# A nanobody meets a sensor histidine kinase

Let's begin with a tyrosine. It stands on a helix of our target, a two-component sensor histidine kinase from Bacteroidota, and our binder, a nanobody, gathers its side chains around the ring. The structures and the effects on binding that follow are all computed, not measured.

The target, possibly a single domain of the kinase: MEEKTYPSILIAEDVESNFLYLKAVLSKLNATIYWAKNGIEAVEICENNSIDLVFMDLQMPEMNGYEATEILKKKFPMLPIVAQTAFAMSDDREKALDAGCDDYLAKPIKSKDLLSVVEKFIKL

The starting nanobody: EVQLVESGGGVVQPGGSLRLSCAASGFTFSHYFMSWVRQAPGKGPEWVSWISSEGDITFYADSVKGRFTISRDNSKNTLYLQMNSLRPEDTALYYCATDGSKTGRKYSSSQGTLVTVSS

Computed backbone of the complex, before any changes:
């Protein structure tokens, strides 16, 4: 018996309009979308739910995305985490990779690029 | 110098239409999500509509859904608001602003364009 399950995607993003944009783009997929407003919430959601992919804004209040990524990769080594960054500088990219991010998207995130990254990590 | 300059406001009767424009300069317009915001006399600001940087995603306040259409032309650095079936409660100063920026920089017009809907 094949059980069809929809993937669960966590968007860690402290700015509501950015979250709503990403949710609207991803609504074209059959996916359950979770929202974390900071790194603490991102860790809590991943601990309490089966999350298949994380889009992590690296610059969030309280616990930033670098800190949250390091925590999540220790707890869930196979969880794909894609960084969202406003920075095109190589230092920020290297920091994201060092924290354990599996890929990154530079803001403003284009809808086709977001969907393409989902396809890299989630078979739909 | 960053500028956001609105135009197209005026006085119309209920049921009428207006098209507002917001001309942007001094920044990379196509990199920003944009919003229209309005402020009626004696009231606080009210968000009206929002559009993604590519224009493919839009949102509207419930009070304007089906009557207003936001759009943009990135080749002309211009944001638009088509307002149809106008009501007296739409009377307000309308202004445009960037939205969704993480840099702490927000660009918004200080002037706006006045829309008055009265019989």

Numbering runs sequentially along each chain, with no antibody scheme. Our tyrosine is target Y21, surrounded by binder F33, W50, S52 and I57. On the same helix, binder F59 rests against L20, while binder D99 and the G100 backbone hydrogen-bond to S17 and N18, respectively. Binder H31, E54 and D56 meet a second patch, target P108, K110 and S111.

Each variant is built on and compared with the baseline, the best design so far.

## 1. W50M/I57L

Given W50M/I57L, the binder is predicted to bind the target far less readily. In the baseline, binder W50 lies against target S17 and Y21, and I57 against target Y21, A24 and V25. The variant has no reliable placement, so we cannot read its contacts. Both replacements are hydrophobic, which suggests that shape matters here: methionine lacks the flat ring, and leucine branches at a different carbon.

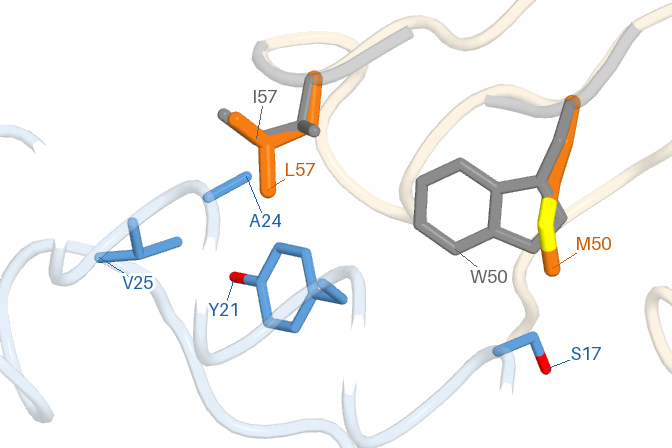
W50M/I57L laid onto the baseline pose near target S17, Y21, A24 and V25, with old side chains gray, new ones orange and target residues blue. Here and below, any dashes link polar atoms that lie close in one sampled model; the discussion ignores those that don't recur across predictions.

## 2. H31N/K102Y

Once H31N/K102Y is in the sequence, predicted affinity is higher, and this becomes our baseline. Binder N31 rests on target P108, as the histidine did. Binder K102 had salt bridges to target E13, D14 and D57, a contact with V15 and a hydrogen bond to the Q59 backbone. Y102 merely grazes target A86 and K107, and binder G100 loses its bond to target N18.

Why would giving all that up help? The lysine also sat near the positive charge of target K107, so relief of repulsion is one possibility. But the contacts don't really explain the gain, and we cannot credit either edit alone.

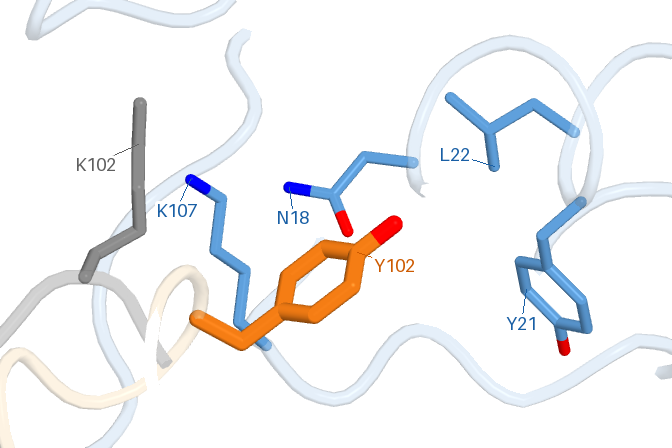
K102Y, with the old binder laid onto the new pose, near target N18, Y21, L22 and K107.

## 3. N31V/E54L

Should the binder carry N31V/E54L, its affinity is expected to fall sharply. Baseline N31 touches target P108, while E54 lies along target K110 and hydrogen-bonds to the S111 backbone. No dependable pose emerges for the variant. Leucine's side chain cannot accept that bond, a plausible cost, though valine may contribute.

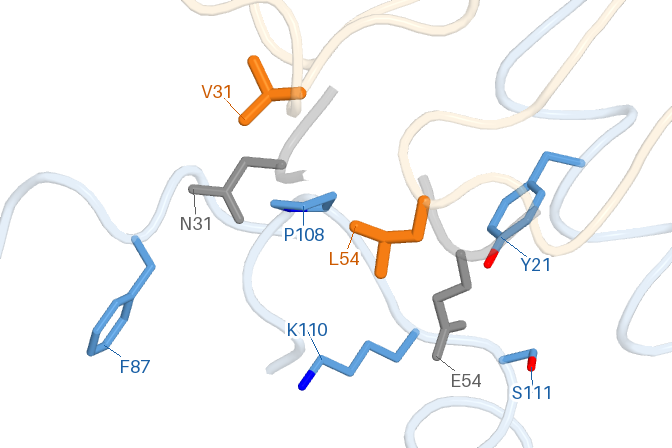
N31V/E54L near target Y21, P108, K110 and S111.

## 4. F33L/S101Y

As a result of F33L/S101Y, modelled affinity decreases steeply. In the baseline, binder F33 spans target Y21 and P108, and S101 just brushes target N18 and K107. The variant's position is uncertain. Leucine may be too small to bridge the two patches, or tyrosine too large for the serine's space.

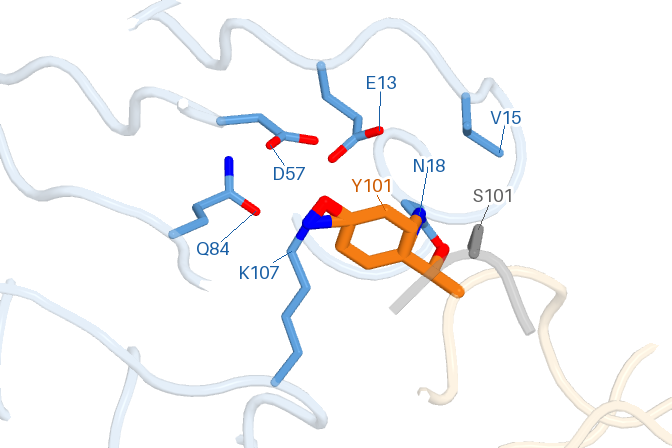
S101Y among target E13, V15, N18, D57, Q84 and K107.

## 5. E54Y/I57M

With E54Y/I57M, the binder is predicted to bind much less readily. This time we have a pose to read. Binder M57 keeps the isoleucine's partners, target Y21, A24 and V25. Binder Y54 lies on target P108 and K110 but loses the bond to the S111 backbone, which binder D56 picks up. Binder S53 gains target P108 as N31 lets go of it, and F59 leaves target L20. Perhaps the bulky ring shifts the whole interface into a poorer fit.

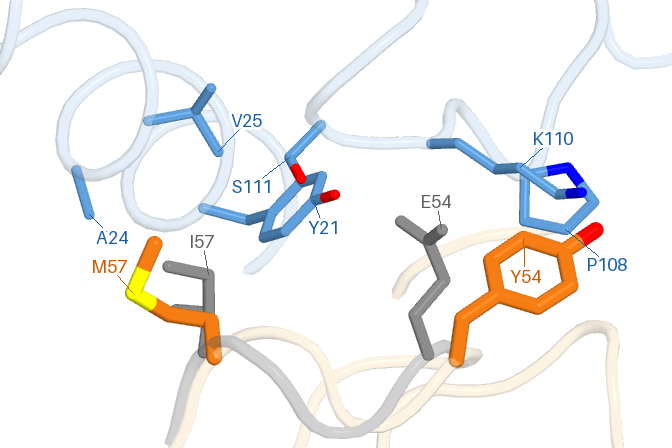
E54Y/I57M beside target Y21, A24, V25, P108, K110 and S111.

## 6. E54N/Y102S

Once E54N/Y102S is in place, computed affinity is far lower. Without a trustworthy pose, we reason from the baseline. Asparagine is shorter than glutamate and neutral, so it may neither reach the target's S111 backbone nor complement K110. Serine, meanwhile, removes the ring that skimmed target A86 and K107.

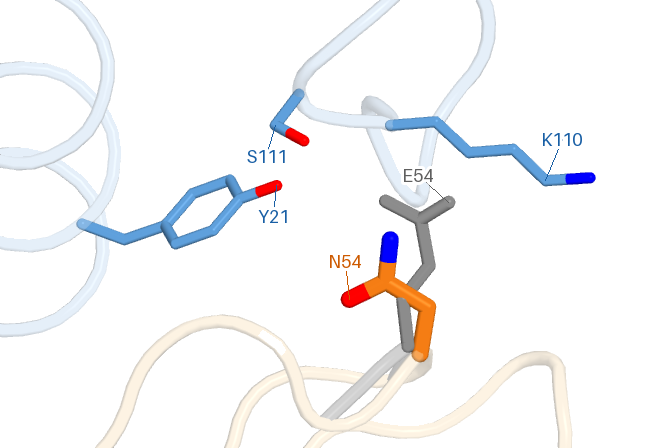
E54N laid onto the baseline pose near target Y21, K110 and S111.

## 7. I57S/Y102Q

Should the binder carry I57S/Y102Q, its predicted affinity drops a long way. Binder I57 covers a nonpolar stretch of helix, target Y21, A24 and V25, which a small polar serine would probably leave exposed. Glutamine replaces a tyrosine that touched the target only lightly, but with no settled pose, its share of the loss is unknown.

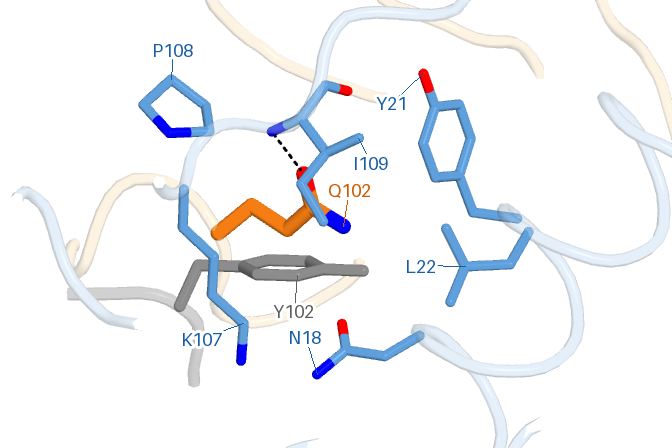
Y102Q near target N18, Y21, L22, K107, P108 and I109.

## 8. E54D/D56E

As a result of E54D/D56E, predicted affinity decreases. Notice that the charges stay and only the lengths swap. Binder D54 loses target K110 and the S111 backbone, and just grazes Y21. Binder E56 stays near target S111 without the aspartate's hydrogen bond. New contacts appear, from binder F33 and G100 to target S17 and from Y102 to target P108, but apparently don't compensate. Each acid seems to need its own reach.

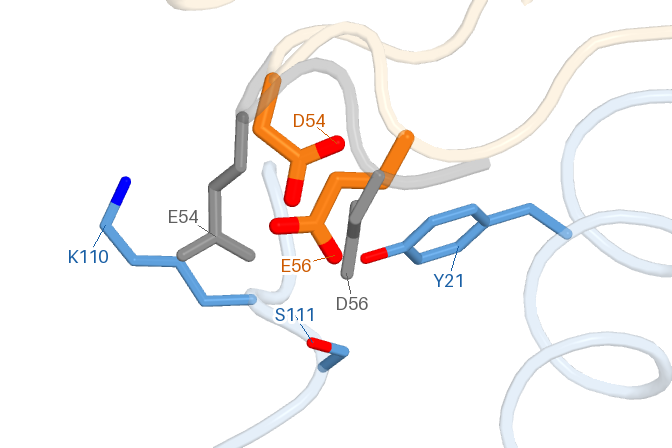
E54D/D56E beside target Y21, K110 and S111.

## 9. E54Q/D56T

Given E54Q/D56T, the binder is expected to bind far less readily. Both baseline acids hydrogen-bond to target S111, next to the positive K110. Their replacements can still form hydrogen bonds, and glutamine even keeps the length, yet the variant finds no convincing placement. That suggests negative charge matters at this patch.

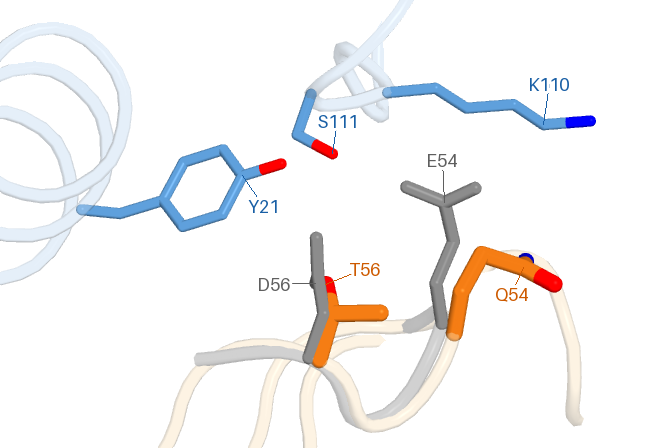
E54Q/D56T laid onto the baseline pose near target Y21, K110 and S111.

## 10. S53V/E54P

Once S53V/E54P is in the sequence, modelled affinity is much lower. Baseline S53 only skims target P108, while E54 engages target K110 and S111. The new contacts are unresolved. Proline removes the acid and restricts the backbone, so with a branched valine next door it may also reshape this binder loop.

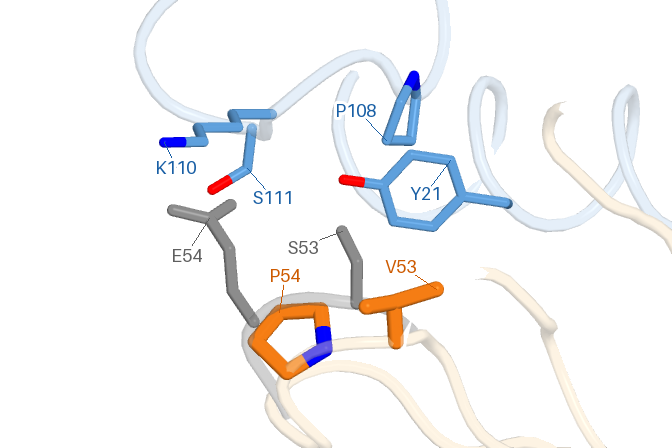
S53V/E54P near target Y21, P108, K110 and S111.

## 11. S101I/Y102L

Should the binder carry S101I/Y102L, its computed affinity falls steeply. The baseline residues make only glancing contact, S101 with target N18 and K107, and Y102 with target A86 and K107. The variant cannot be placed reliably. Purely hydrophobic side chains may suit this partly polar surface poorly, and a light contact need not mean a position is free to change.

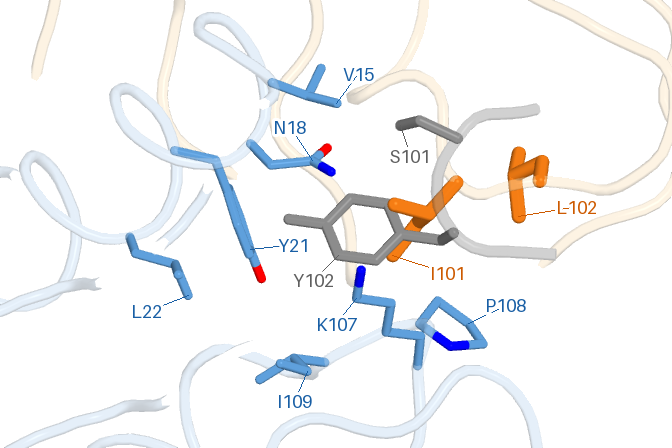
S101I/Y102L near target V15, N18, Y21, K107 and P108.

## 12. E54D/F59L

As a result of E54D/F59L, expected affinity decreases. Binder D54 hardly reaches target K110 and again loses the S111 backbone bond. Baseline F59 lies across target L20, Y21 and A24, whereas L59 holds no consistent contact. Both side chains seem to fall short of their partners.

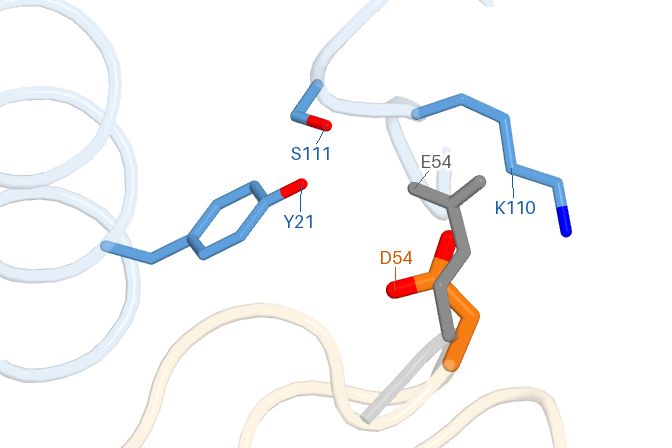
E54D beside target Y21, K110 and S111.

## 13. W50Y/I57F

With W50Y/I57F, the binder is predicted to bind far less readily. Binder W50 and I57 both press on target Y21 in the baseline, with I57 also covering A24 and V25. No clear pose survives the edits. Tyrosine offers less surface than tryptophan, and phenylalanine needs more room than isoleucine, so either could spoil the fit.

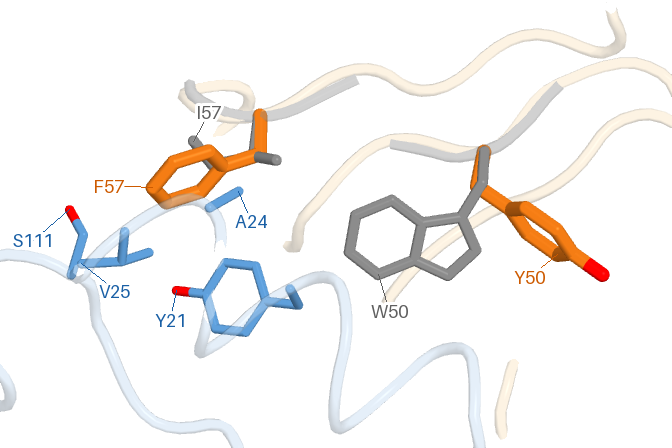
W50Y/I57F laid onto the baseline pose near target Y21, A24, V25 and S111.

## 14. N31G/D56S

Once N31G/D56S is in place, predicted affinity is far lower. Glycine removes the side chain that met target P108, and serine replaces the acid bonded to target S111. The placement is again uncertain, so a looser loop and a lost charge both remain possible causes. Evidently, keeping binder E54 is not enough.

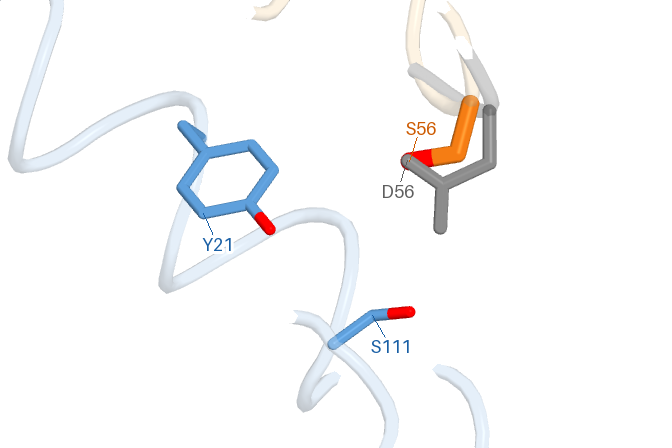
D56S near target Y21 and S111.

## 15. W50Y/F59L

Should the binder carry W50Y/F59L, its affinity is expected to fall sharply. Both edits shrink side chains facing the target helix, where W50 meets Y21 and F59 meets L20, Y21 and A24. We have no firm pose, but thinner packing is a reasonable guess. Each edit has appeared in another losing pair, though neither alone.

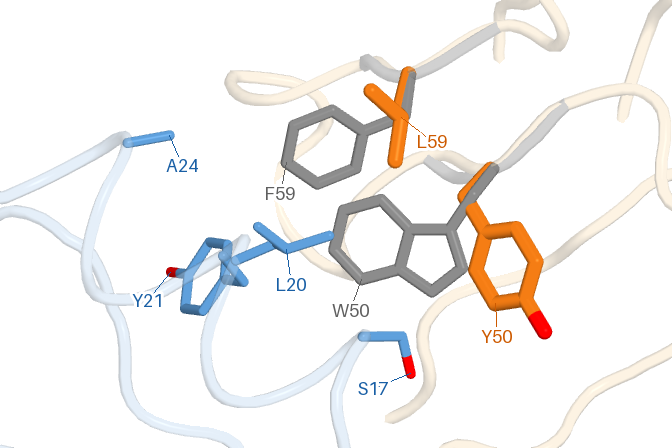
W50Y/F59L laid onto the baseline pose near target S17, L20, Y21 and A24.

## 16. F59M/Y102N

As a result of F59M/Y102N, predicted affinity increases, and we carry both edits forward. Binder M59 keeps only target L20 among the phenylalanine's partners. Binder N102 settles against target K107, which the tyrosine only grazed, and S53 now rests on target P108.

Flexible methionine may reach where leucine could not. Asparagine may have a suitable size and polarity beside K107, although the serine, glutamine and leucine variants each had a second edit that could explain their losses. The gain belongs to the pair.

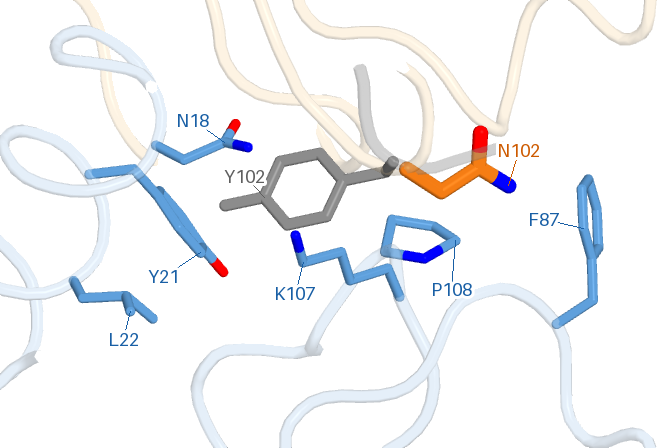
Y102N among target N18, Y21, L22, F87, K107 and P108.

## What this target wants

Variant 16 is the best overall. It differs from the start by H31N/F59M/K102N and is predicted to bind far better, with moderate confidence in the modelled interface.

Its sequence: EVQLVESGGGVVQPGGSLRLSCAASGFTFSNYFMSWVRQAPGKGPEWVSWISSEGDITMYADSVKGRFTISRDNSKNTLYLQMNSLRPEDTALYYCATDGSNTGRKYSSSQGTLVTVSS

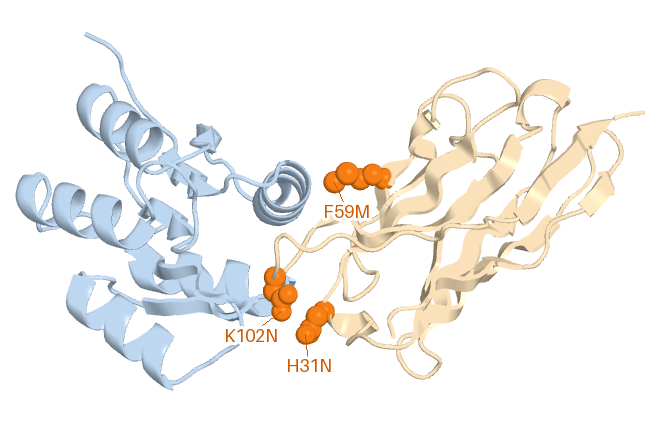
The final complex, with the target pale blue, the binder pale orange and the H31N/F59M/K102N side chains as orange spheres.

So we return to target Y21, remembering that edits came in pairs and every single-position preference is an inference. The predictions favor a close, mostly hydrophobic fit around that ring: aromatic F33 and W50, small S52 and branched I57 on the binder, with M59 reaching target L20. Binder D99 and the S101 backbone add hydrogen bonds to target S17 and N18.

At target K110 and S111, they favor binder acids of particular lengths, glutamate at 54 and aspartate at 56. Around target K107 and P108, the best design uses modest, neutral polar side chains, N31, S53 and N102.

The predictions argue against neutralizing or swapping those acids, reshaping the side chains around target Y21, or putting bulk at binder position 101. They also caution against prizing a lysine at binder position 102 for its salt bridges, since both higher-ranked designs do without it.